Interviewer: A phenylalanine on a strand of the target, a bacterial PglD N-terminal domain-containing protein, lies against side chains from both CDR1 and CDR2 of our nanobody.

The target sequence is: MNKINIVICGISDAAEIFYLATIESGLIVAGVVDDSMAGKKWLNFPVNEVASLKDNTKYDFIIIGDIDNCYELAKQLSDLSISDDMYQVCTGLTD

The starting nanobody is: DVQLQASGGGSVQAGGSLRLSCVASQNPSDFITVGWYRQVPGSQRERVALILSLFKFYAGSVEGRFTISRDNAKNSIYLQMNNLKPEDSAVYYCRARSRDTYWGQGTQVTVSS

How should we read the comparisons?

Designer: All structures and binding effects here are model predictions, not experimental findings. Each design is made from, and compared with, the reference, meaning the best so far. Numbering is sequential along each chain, with no antibody scheme.

Interviewer: Binder I32 rests against target I4 and D60, L52 against target L27 and F61, and F57 against target Q88. Is I32→L/L52→Y/F57→L tolerated?

Designer: No, predicted affinity drops sharply, and no reliable complex emerges. Tyrosine may be too bulky at 52, but any of the mutations could be responsible.

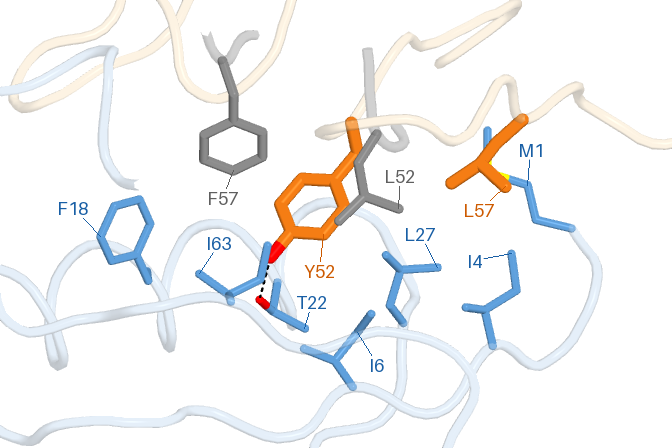
L52→Y/F57→L near target F18, L27 and I63, with old side chains gray, new ones orange and target residues blue. Each close-up shows one of several predicted models, with close polar atoms joined by dashes; the text follows the consensus of the predictions, so the two can differ.

Interviewer: Binder L54 touches target S25, F55 meets target A21, T22, I63 and L93, and T101 grazes target D85. What happens with L54→E/F55→L/T101→S?

Designer: Predicted affinity rises greatly, and this becomes the reference. E54 brushes target M1, L55 nestles against target F18, L27 and L93, and S101 hydrogen-bonds to target D85. Binder L50 also gains target Q88, L52 gains target I4, and K56 forms a backbone hydrogen bond with target T94. The smaller leucine may let CDR2 settle closer, though no mutation can take sole credit.

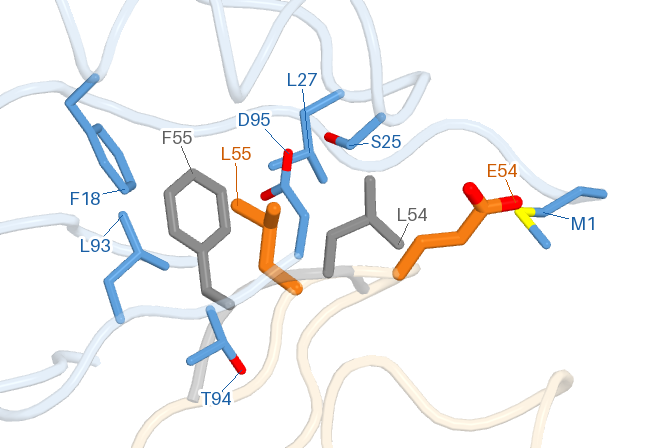
L54→E/F55→L with target M1, F18, L27 and L93.

Interviewer: Binder T33 touches target F61, R95 forms salt bridges with target D84 and D85, and S101 bonds to that same D85. After T33→S/R95→L/S101→V, is binding more or less avid?

Designer: Far less avid in the prediction, with no dependable placement. Removing polar partners from an acidic patch is a plausible cause.

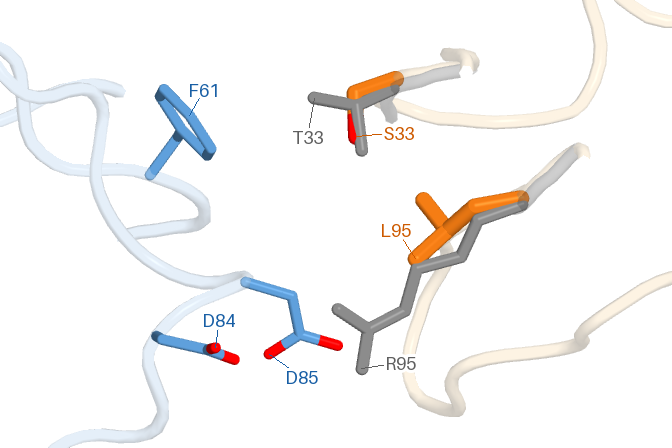
T33→S/R95→L with target F61, D84 and D85.

Interviewer: Binder E54 only skims target M1. Is E54→Y tolerated?

Designer: No, the computed loss is large. Tyrosine lies against target S25, while binder R47 loses its hydrogen bond to target Q88 and L52 leaves target I4. A bulky ring here may pull CDR2 out of position.

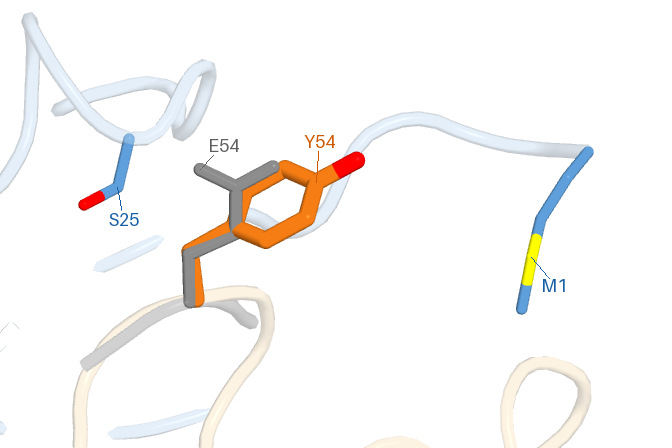
E54→Y with target M1 and S25.

Interviewer: In CDR3, R97 hydrogen-bonds to the backbone of target D60 and D85. What does R97→Q do to affinity?

Designer: It is predicted to fall. Glutamine keeps the D85 bond but loses the one to D60. It also lacks a positive charge, which probably matters between two aspartates.

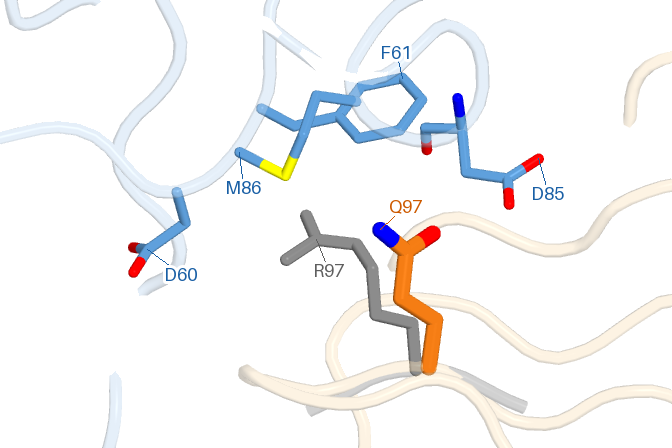
R97→Q with target D60 and D85.

Interviewer: Binder D30 has no steady partner, L52 sits among target I4, L27, F61 and I63, and K56 pairs backbones with target T94. Is binding more or less avid after D30→Y/L52→I/K56→M?

Designer: Much less, the model suggests, and the binding geometry becomes uncertain. Isoleucine branches nearer the backbone and may fit that hydrophobic pocket poorly, but its effect is not isolated.

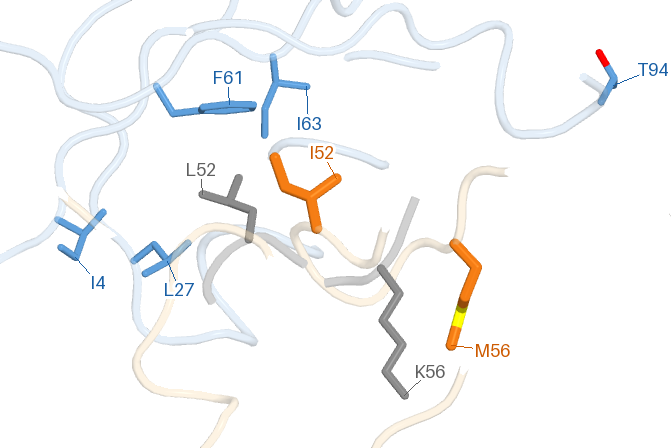
L52→I/K56→M with target I4, L27, F61, I63 and T94.

Interviewer: Is S101→P tolerated, replacing the CDR3 serine that bonds to target D85?

Designer: Yes, with predicted affinity about unchanged, so the reference stays. Proline merely grazes D85, binder R97 loses its hold on that residue, and F57 leaves target F18. The serine's hydrogen bond appears dispensable.

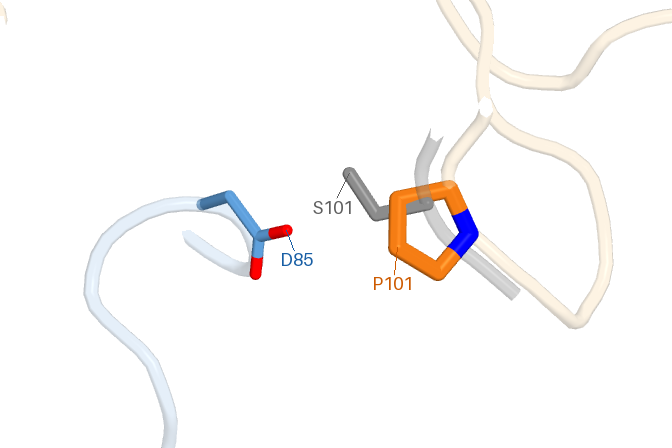
S101→P with target D85.

Interviewer: Nearby, binder S98 makes no lasting target contact. What happens with S98→D?

Designer: Computed affinity holds about steady, and the mutation is not kept. Aspartate finds no partner either. Binder R97 loses its bond to the backbone of target D85, apparently at little cost.

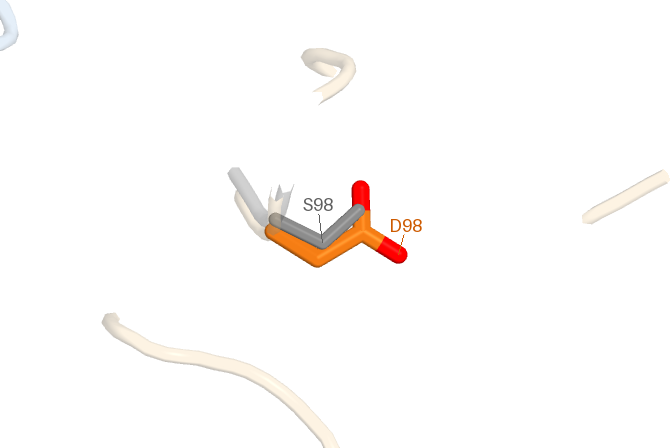
S98→D on the binder.

Interviewer: Binder L52 occupies the hydrophobic pocket, S53 touches target L27, and S101 bonds to target D85. Does L52→K/S53→Y/S101→N bind more or less avidly?

Designer: Far less avidly, by prediction, with no trustworthy complex. Burying lysine's charge among nonpolar side chains is the likeliest problem, though the other mutations may contribute.

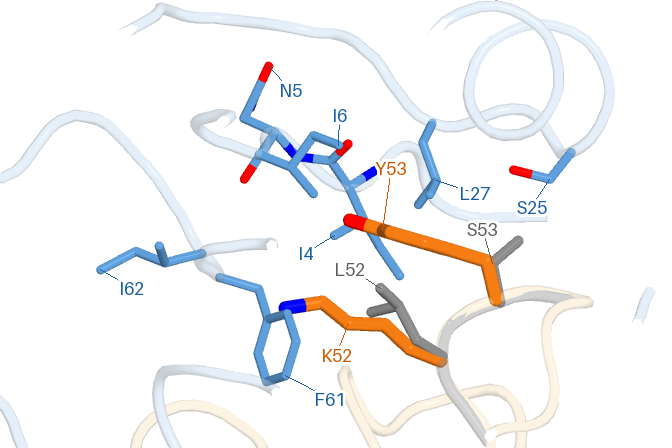
L52→K/S53→Y with target I4, S25, L27 and F61.

Interviewer: Back at binder S98, which has no steady partner, is S98→R tolerated?

Designer: Yes, modelled affinity is essentially unchanged, and serine stays. Arginine also makes no lasting contact, which probably explains why either charge is accepted here.

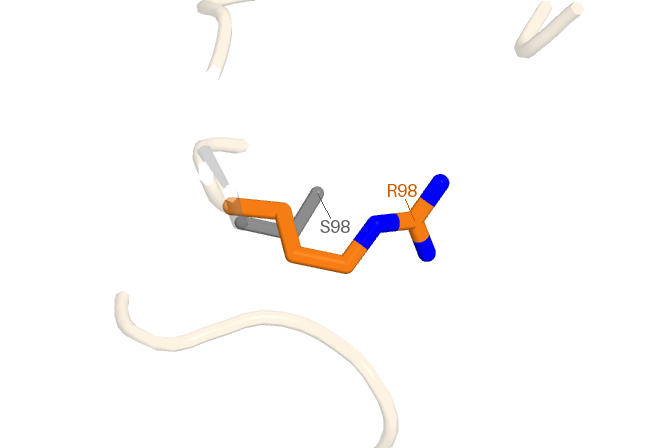
S98→R on the binder.

Interviewer: Binder L50 lies against target F61 and Q88, E54 brushes target M1, and S101 bonds to target D85. What happens with L50→R/E54→R/S101→H?

Designer: Predicted affinity falls. R50 keeps target F61 and hydrogen-bonds to target Q88 and the backbone of D85 and Y87. R54 skims target E24, S25, T94 and D95, while H101 bonds to target D85. However, binder R47 loses its bonds to target Y87 and Q88, and L55 leaves target F18. R50 may simply compete with R47 for partners.

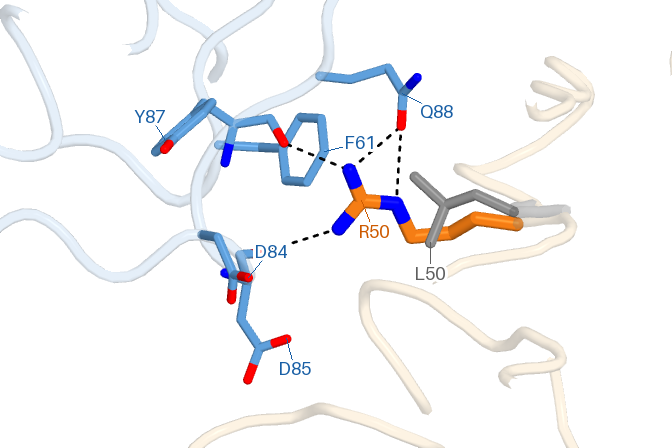
L50→R with target F61, D85, Y87 and Q88.

Interviewer: Binder L52 contacts target I4, L27, F61 and I63. After L52→A alone, is binding more or less avid?

Designer: Much less avid in the model, which cannot place the binder with confidence. Alanine's methyl group probably leaves the pocket underfilled.

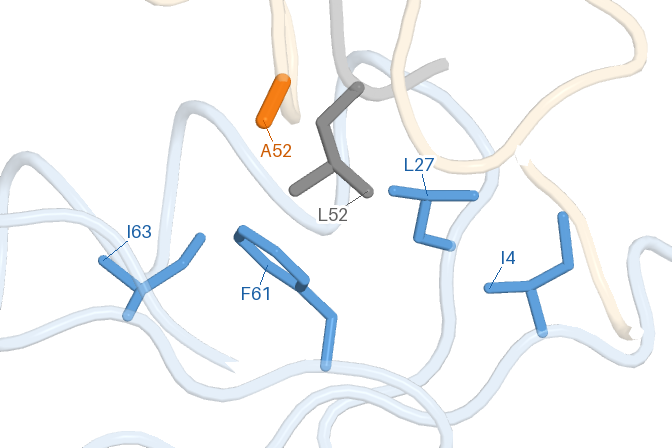
L52→A with target I4, L27, F61 and I63.

Interviewer: Its neighbour S53 touches target L27. Is S53→Q tolerated?

Designer: Yes, expected affinity is about the same, and the reference stands. Glutamine keeps L27, reaches target I4 and bonds to the backbone of target S25, but binder L52 loses target I63. The gains and loss may cancel.

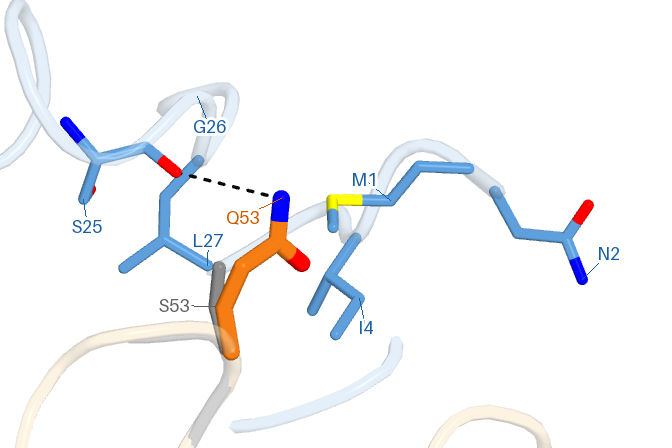
S53→Q with target I4, S25 and L27.

Interviewer: Binder L55 meets target F18, L27 and L93, R97 bonds to target D60 and D85, and S101 also bonds to D85. How does affinity respond to L55→N/R97→K/S101→H?

Designer: It falls steeply in the prediction, leaving no reliable arrangement. A polar asparagine probably suits that hydrophobic patch poorly, although it is not tested alone.

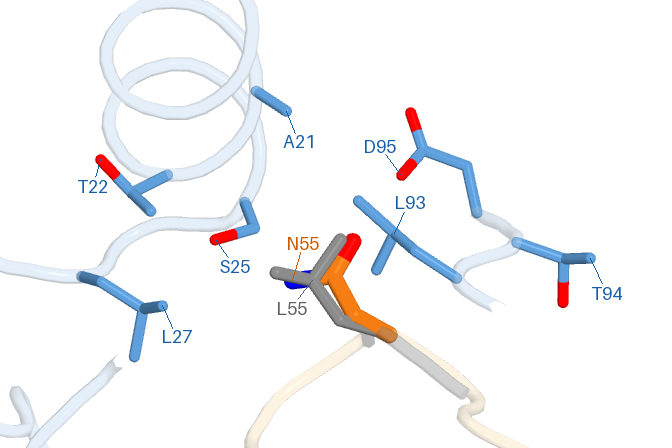
L55→N with target A21, T22, L27 and L93.

Interviewer: Binder S53 touches target L27, K56 pairs backbones with target T94, and Y58 does so with target G92 while leaning on T94. Is S53→Y/K56→R/Y58→W tolerated?

Designer: No, much of the predicted affinity is lost. Y53 touches target S25 and L27, R56 rests on target T94, and W58 meets target G92 and bonds to T91. Both backbone pairings disappear, binder L52 loses target I4, and F57 loses target F18. The larger residues may together push CDR2 out of register.

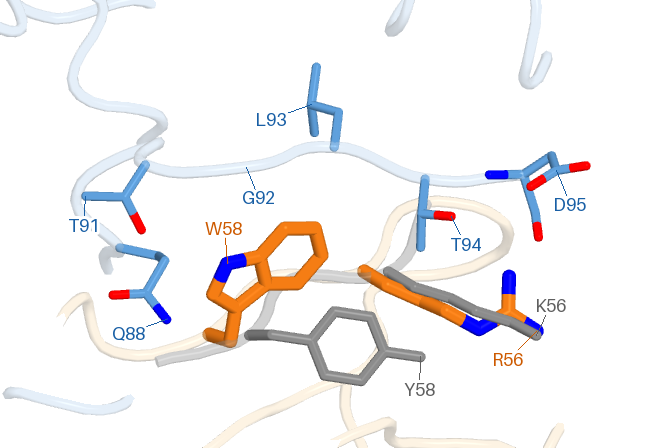
K56→R/Y58→W with target T91, G92 and T94.

Interviewer: Take binder Y58 alone, with its contacts to target G92 and T94. Is binding more or less avid after Y58→M?

Designer: More avid, the prediction suggests, and this becomes the reference. Methionine keeps both the G92 backbone bond and the T94 packing, so the contacts do not explain the gain.

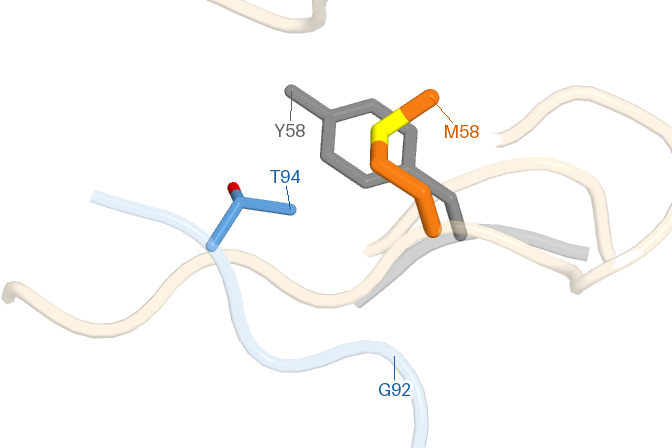
Y58→M with target G92 and T94.

Interviewer: Is L52→N tolerated where the binder's leucine meets target I4, L27, F61 and I63?

Designer: No, computed affinity drops heavily, and no convincing complex forms. Asparagine is close to leucine in shape but polar, so the pocket seems to need hydrophobicity as well as volume.

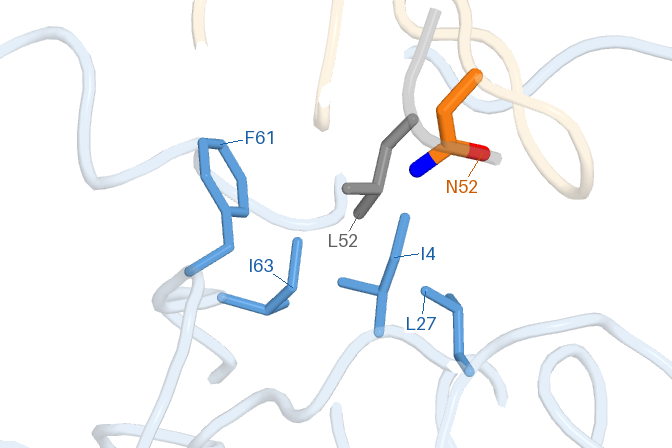
L52→N with target I4, L27, F61 and I63.

Interviewer: Binder R97 bonds to the backbone of target D60 and D85. What happens with R97→K?

Designer: Predicted affinity holds roughly steady, and arginine stays. Lysine lies against target D85 and M86 without either hydrogen bond. Since glutamine keeps a bond yet fares worse, positive charge probably matters more.

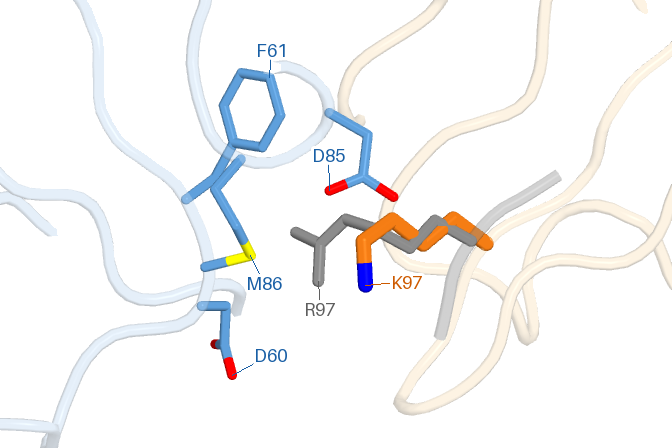
R97→K with target D60, D85 and M86.

Interviewer: Binder L50 rests on target F61 and Q88. After L50→V, is binding more or less avid?

Designer: Far less avid, by prediction. Valine makes no steady target contact, and binder S101 loses its bond to target D85. The shorter side chain apparently cannot span the gap.

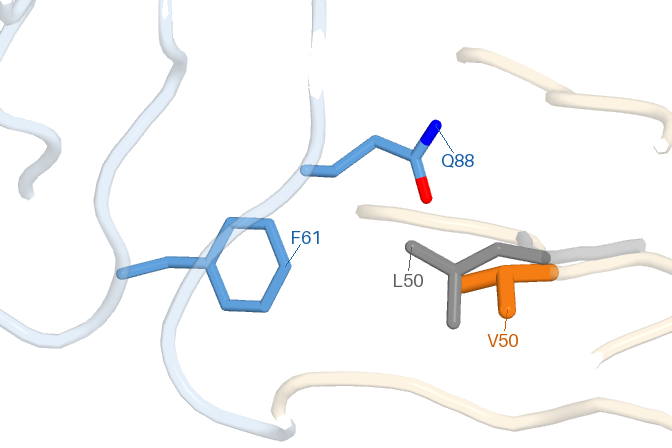
L50→V with target F61 and Q88.

Interviewer: Which design is best overall?

Designer: The one carrying L54→E/F55→L/Y58→M/T101→S. It is predicted to bind far better than the start, with a confidently modelled interface.

Its sequence is: DVQLQASGGGSVQAGGSLRLSCVASQNPSDFITVGWYRQVPGSQRERVALILSELKFMAGSVEGRFTISRDNAKNSIYLQMNNLKPEDSAVYYCRARSRDSYWGQGTQVTVSS

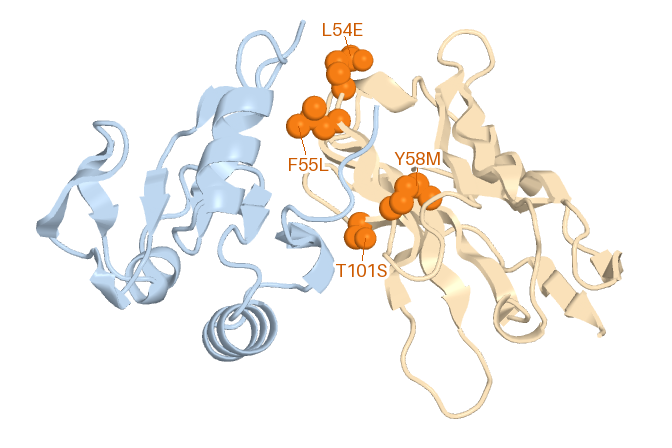
The final complex, with the target pale blue, the binder pale orange and side chains that differ from the start as orange spheres.

Interviewer: What does this target want from a binder?

Designer: The predictions favor a closely fitted hydrophobic CDR2: leucine at 52 among target I4, L27, F61 and I63, and leucine at 50 reaching target F61 and Q88. Binder L55 and F57 cover target F18 and L93, though neither is tested alone. Backbone bonds from binder 56 and 58 secure target T94 and G92, and tyrosine is less favored than methionine at 58 or glutamate at 54.

Around that core, they favor positive charge facing target D60, D84 and D85, supplied by binder R47, R95 and either arginine or lysine at 97. Binder 53, 98 and 101 allow some variation. Avoid shortening 50 or 52, making 52 polar, neutralizing 97, or enlarging several CDR2 residues at once.